# Substitutions in a minibinder against a putative GNAT family acetyltransferase

The target is a putative GNAT family acetyltransferase from Paraburkholderia. The site considered here comprises strand residues near the C-terminus of the sequence shown, together with nearby strand and loop residues.

Target sequence: MTHVLDNPAWHAMTTNHRSISVGDECARRYLADVSPIAALADFANERGWLALGRLAANEVVGLVGVAPELLPDGWTIHWHFPFVQMTCTVDTFRGSCNAADVLALTKMDTRAMLQLVSAAKPGPMERRTVDMGRYVGIKSGGKLVSMAGERLAFPGYVEVASVCTDPAHSGKGFAEMVTTAITAGIVERGDTAFLHVRQDNRRAVSLYSRLGFAERSVTPIVAVSLSVVVKLFRTGR

Starting binder, 78 residues: SELEELLKEITSGNPDGPQSEGTIKITPMENKKKLEVIMISPKGNKEEKILELPPDISFEEAFIKALKIFLAFLDKNE

All structures are predicted, and every binding outcome is computed from their interfaces rather than measured. Each variant is made from, and compared with, the best design so far, called the parent.

## The binder's first strand and second helix

G22S adds a small polar side chain to the binder's first strand. The starting design has no reliable placement on the target, so Gly22 has no assignable contacts. The predicted result is essentially unaffected binding. The variant's placement is also uncertain, and the parent stays.

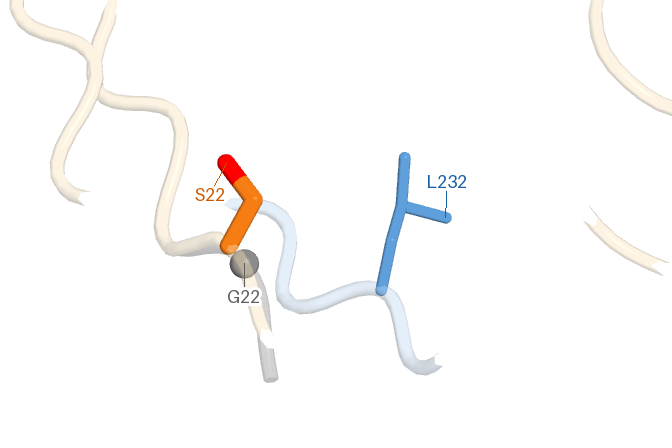
G22S beside target Leu232, with the old side chain gray, the new one orange and target residues blue. Only one of the repeated predictions is pictured each time, with dashes for its possible hydrogen bonds; the text goes by what most predictions agree on, which may be fewer bonds.

F59Y adds a hydroxyl to binder Phe59, a second-helix residue with no established partner. In the computational screen, it is predicted to leave binding about the same. Tyr59 does not settle the binder in a defined position and is not kept.

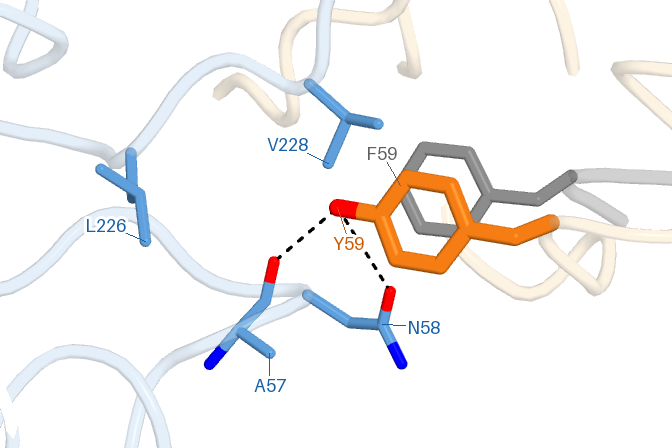
F59Y with target Ala57, Asn58, Leu226 and Val228.

S20Y, I26Q and T27N alter three first-strand residues whose contacts are likewise unknown. With these in place, the modelled binder holds the target more loosely. No dependable contacts explain this, although replacing β-branched isoleucine and threonine may make the strand less stable.

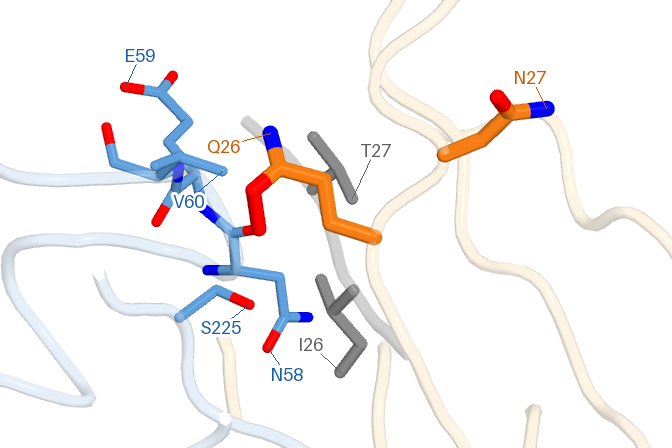
I26Q and T27N with target Asn58, Glu59, Val60 and Ser225, the old binder overlaid on the new pose.

G13H, G22M and I24V replace a loop glycine and two first-strand residues of the same parent. Given these substitutions, the model expects roughly unaltered binding. The docking remains unresolved, and none is retained.

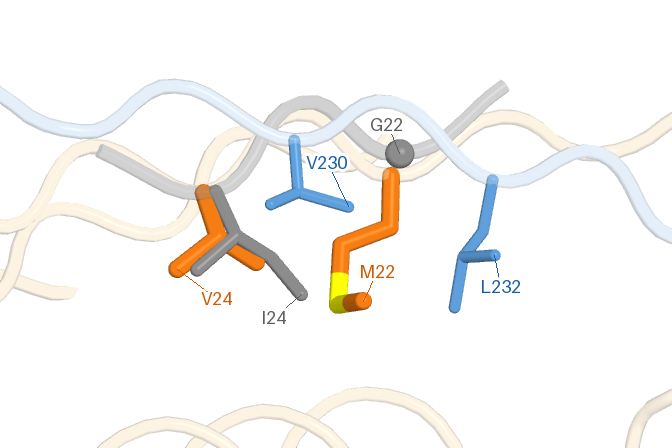
G22M and I24V with target Val230 and Leu232.

E21Y and T23S in the first strand accompany F63Q in the second helix, again at positions without defined partners. The binder is expected to bind less tightly. Its contacts remain uncertain, but exchanging phenylalanine for a polar amide may remove useful hydrophobic packing.

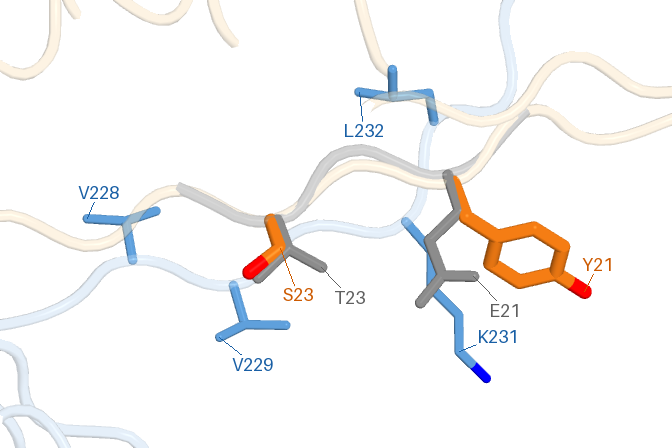
E21Y and T23S with target Val228, Val229, Lys231 and Leu232, the old binder overlaid on the new pose.

## The first strand and its flanking loops

I24L moves a side-chain branch in the first strand, while E30R and K33D reverse two charges in the following loop. Relative to the parent, still the starting design, predicted binding deteriorates. Neither complex is reliable enough to show which substitution is responsible.

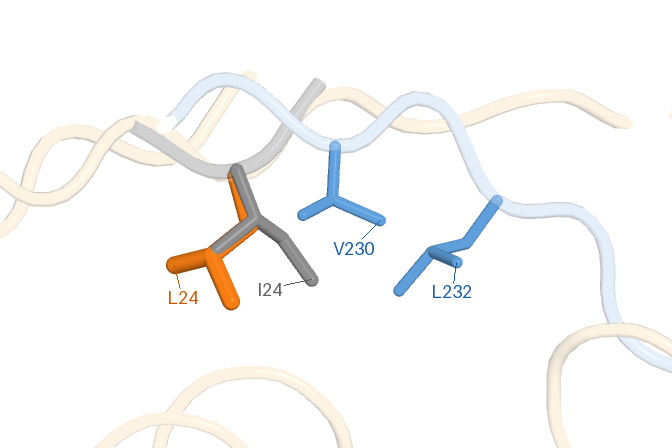
I24L with target Val230 and Leu232.

P18N replaces a loop proline, and E21D and K25E shorten one charged strand residue and reverse the charge of another. The computed result is poorer binding. There are no trustworthy contacts to interpret, though a more flexible loop or the altered charge could contribute.

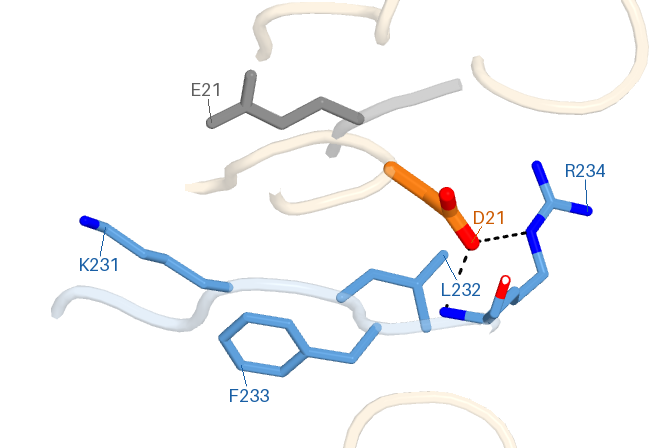
E21D with target Lys231, Leu232, Phe233 and Arg234.

E21K reverses a strand charge, E30W places a large aromatic group in the loop, and F70D makes a second-helix position acidic. The screen predicts that together they weaken binding. The pose is still undetermined; one possibility is that aspartate disrupts hydrophobic packing around binder position 70.

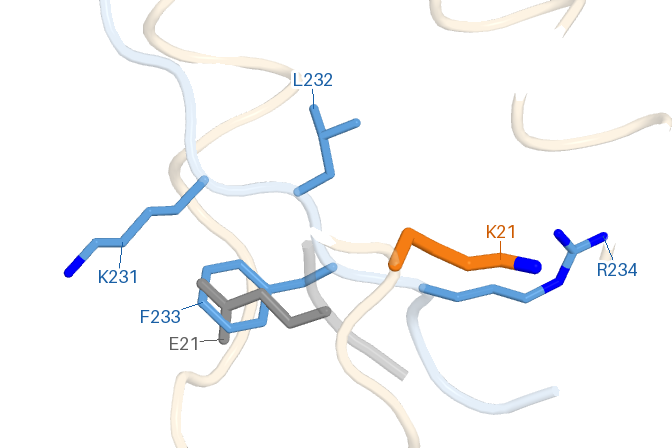
E21K with target Lys231, Leu232, Phe233 and Arg234.

I24L, E30P and L74A change the first strand, the following loop and the second helix, where the old residues have no assignable contacts. Once they are introduced, the binder is predicted to bind more tightly, and this variant becomes the parent.

An interface can now be described. Binder Leu24 forms a backbone-to-backbone hydrogen bond with target Val230 and lies against Leu232. Binder Pro30 rests on target Val60 and His78, while Ala74 makes no persistent contact. The backbone bond suggests strand pairing between the proteins, and proline may stiffen the adjoining loop in a suitable shape. No single substitution can be credited, particularly as I24L also appears in the unfavorable combination with E30R and K33D.

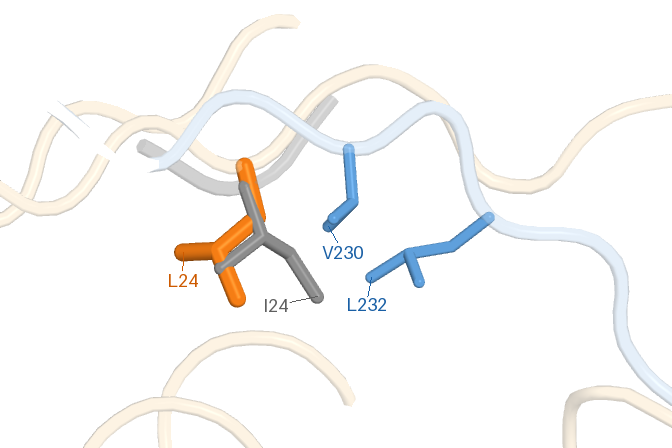
I24L beside target Val230 and Leu232.

## Along the target's C-terminal strand

T11A trims a binder loop threonine that only grazes target Phe233. Given this substitution, the model expects improved binding, and it is carried forward.

Ala11 itself has no stable contact in this structure, and the changes lie elsewhere. Binder Ile10 and Phe63 now both meet target Val230. Binder Ser20 loses its packing against Phe233, and binder Glu21 loses its backbone bond to Leu232 and its contact with Arg234. The gain may therefore come from a shift in seating that buries the hydrophobic Val230 better.

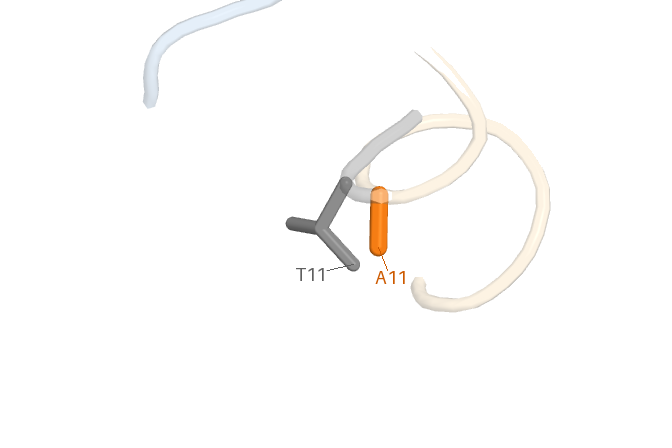
T11A, with no target residue near enough to be drawn.

G22F adds an aromatic ring at binder Gly22, whose backbone hydrogen-bonds to that of target Leu232. The variant is expected to bind about as tightly as the parent and is not kept. Phe22 preserves the bond and packs against Leu232, binder Thr23 gains packing and a hydrogen bond with target Lys231, and binder Leu67 reaches Val230. These added contacts do not explain the neutral outcome, and they show that more contact need not mean better predicted binding.

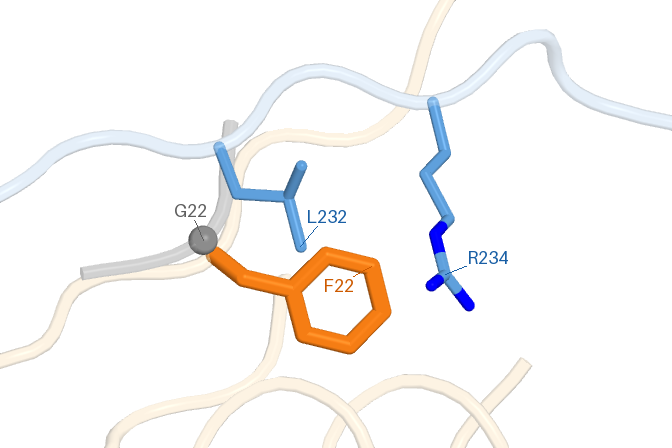
G22F with target Leu232 and Arg234.

G17I and N31G alter two binder loop residues without lasting target contacts, and G22S alters the glycine paired with target Leu232. Relative to the parent, predicted binding improves, and all three are retained.

Binder Ile17 now lies against target Thr235, Ser22 keeps the backbone bond, and Gly31 has no regular partner. Elsewhere, binder Ser20 hydrogen-bonds to the backbone of target Arg234, Pro28 meets target Glu59, and Met29 meets target His78, while Pro30 leaves target Val60. Better seating at both ends of the strand is a plausible reason. The individual contributions are unresolved, since G22S was tested alone only before the binder had a defined pose.

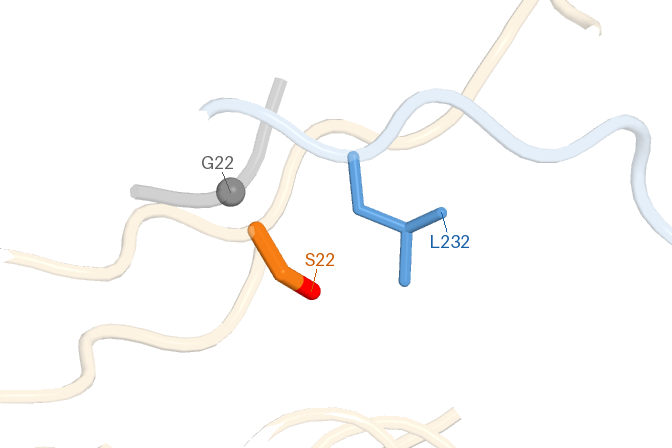
G22S with target Leu232.

## The edges of the interface

K34R in the binder's second strand accompanies F59S and I64V in its second helix. Of the old residues, only Phe59 consistently touches the target, lying against Asn58. The predicted result is improved binding, and the variant becomes the parent.

Binder Ser59 hydrogen-bonds to target Asn58 through both backbone and side chain, whereas Arg34 and Val64 make no sustained target contact. A small hydroxyl-bearing residue probably suits the polar amide better than a phenyl ring does, although the other substitutions could act through the binder's fold.

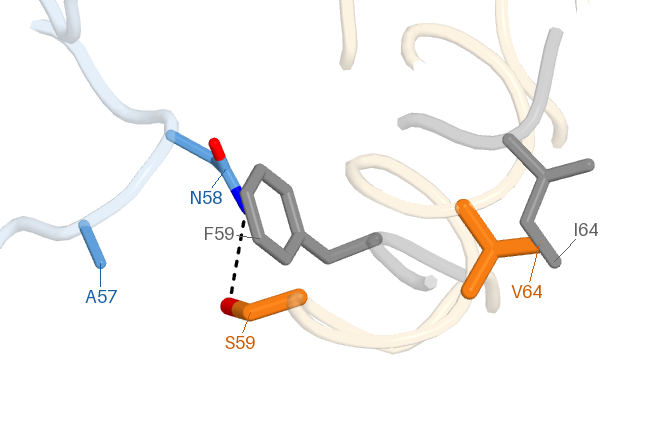
F59S and I64V with target Ala57 and Asn58.

M29N, K32Y and S59L come next. In the parent, binder loop residue Met29 rests on target His78, Lys32 brushes target Glu126, and Ser59 hydrogen-bonds to target Asn58. The screen predicts far weaker binding, and the parent stays.

Binder Leu59 keeps only a glancing contact with Asn58, and Tyr32 has no stable partner. The bond from binder Ser20 to the backbone of target Arg234 also disappears. Binder Asn29 packs against and hydrogen-bonds to His78, and Phe70 and Ala74 gain contact with Arg234, but these evidently do not compensate. The hydrogen bonds lost at Asn58 and Arg234 are a likely cause, though no substitution is isolated.

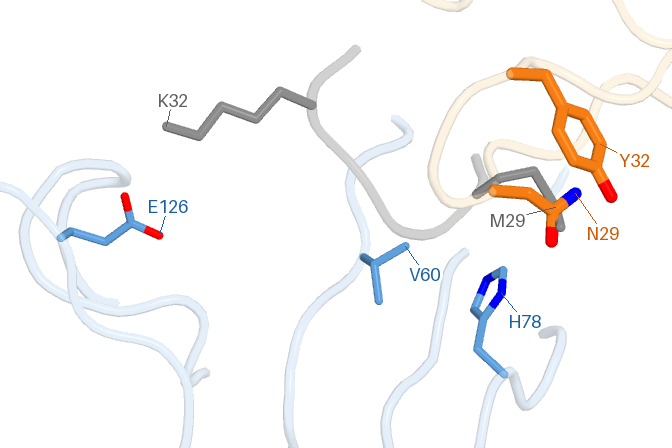
M29N and K32Y with target Val60, His78 and Glu126.

A11D introduces a charge at binder Ala11, which in the current parent lightly touches target Phe233. With it in place, the modelled binder binds much as before, and the substitution is not kept. Asp11 has no persistent contact, while binder Ser12 gains a hydrogen bond to the Phe233 backbone. The similar results for alanine and aspartate suggest that the earlier gain owes more to removing threonine than to anything specific about alanine.

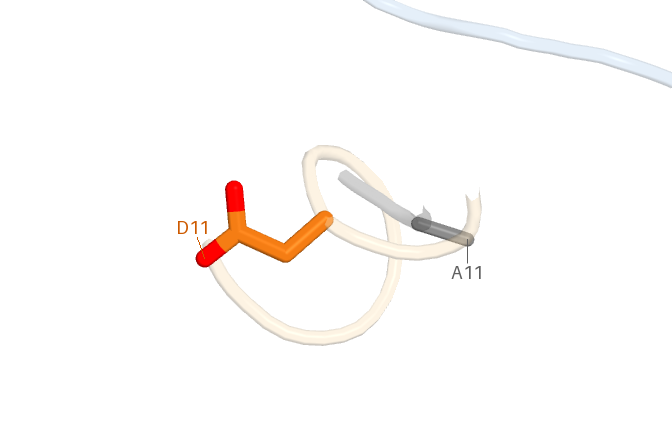
A11D, with no target residue near enough to be drawn.

## The complete interface

The best design carries T11A, G17I, G22S, I24L, E30P, N31G, K34R, F59S, I64V and L74A. Its predicted binding is far better than that of the starting design, and its interface is modelled with confidence.

Final sequence: SELEELLKEIASGNPDIPQSESTLKITPMPGKKRLEVIMISPKGNKEEKILELPPDISSEEAFVKALKIFLAFADKNE

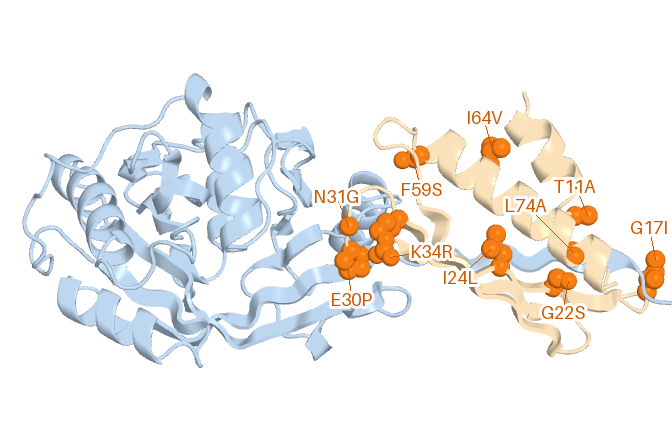
The whole final complex, with the target pale blue, the binder pale orange and side chains that differ from the start as orange spheres.

The predictions favor a binder strand that pairs with the target's C-terminal strand. Binder Ser20, Ser22, Leu24 and Ile26 form backbone hydrogen bonds with target Arg234, Leu232, Val230 and Val228, respectively. Position 22 keeps its bond as glycine, serine or phenylalanine, so backbone geometry appears to matter most there. Beside this pairing, the models favor hydrophobic side chains: binder Ile10, Leu24 and Phe63 cover target Val230, and Ile10 and Phe70 cover Leu232.

At the strand's end, binder Pro28 nestles against target Asn58, Glu59 and Ser225, and the nonpolar Met29 and Pro30 lie against His78. Elsewhere the edges take polar partners. Binder Ser59 and Thr27 hydrogen-bond to target Asn58 and Ser227, respectively, while acidic residues form salt bridges, binder Glu21 with Lys231 and binder Asp75 and Glu78 with Arg234.

The predictions argue against replacing Ser59 with a larger hydrophobic residue, placing polar residues at binder positions 26, 63 or 70, or giving up Glu21, although each of these cautions rests on combined substitutions. At position 11 they favor alanine or aspartate over threonine.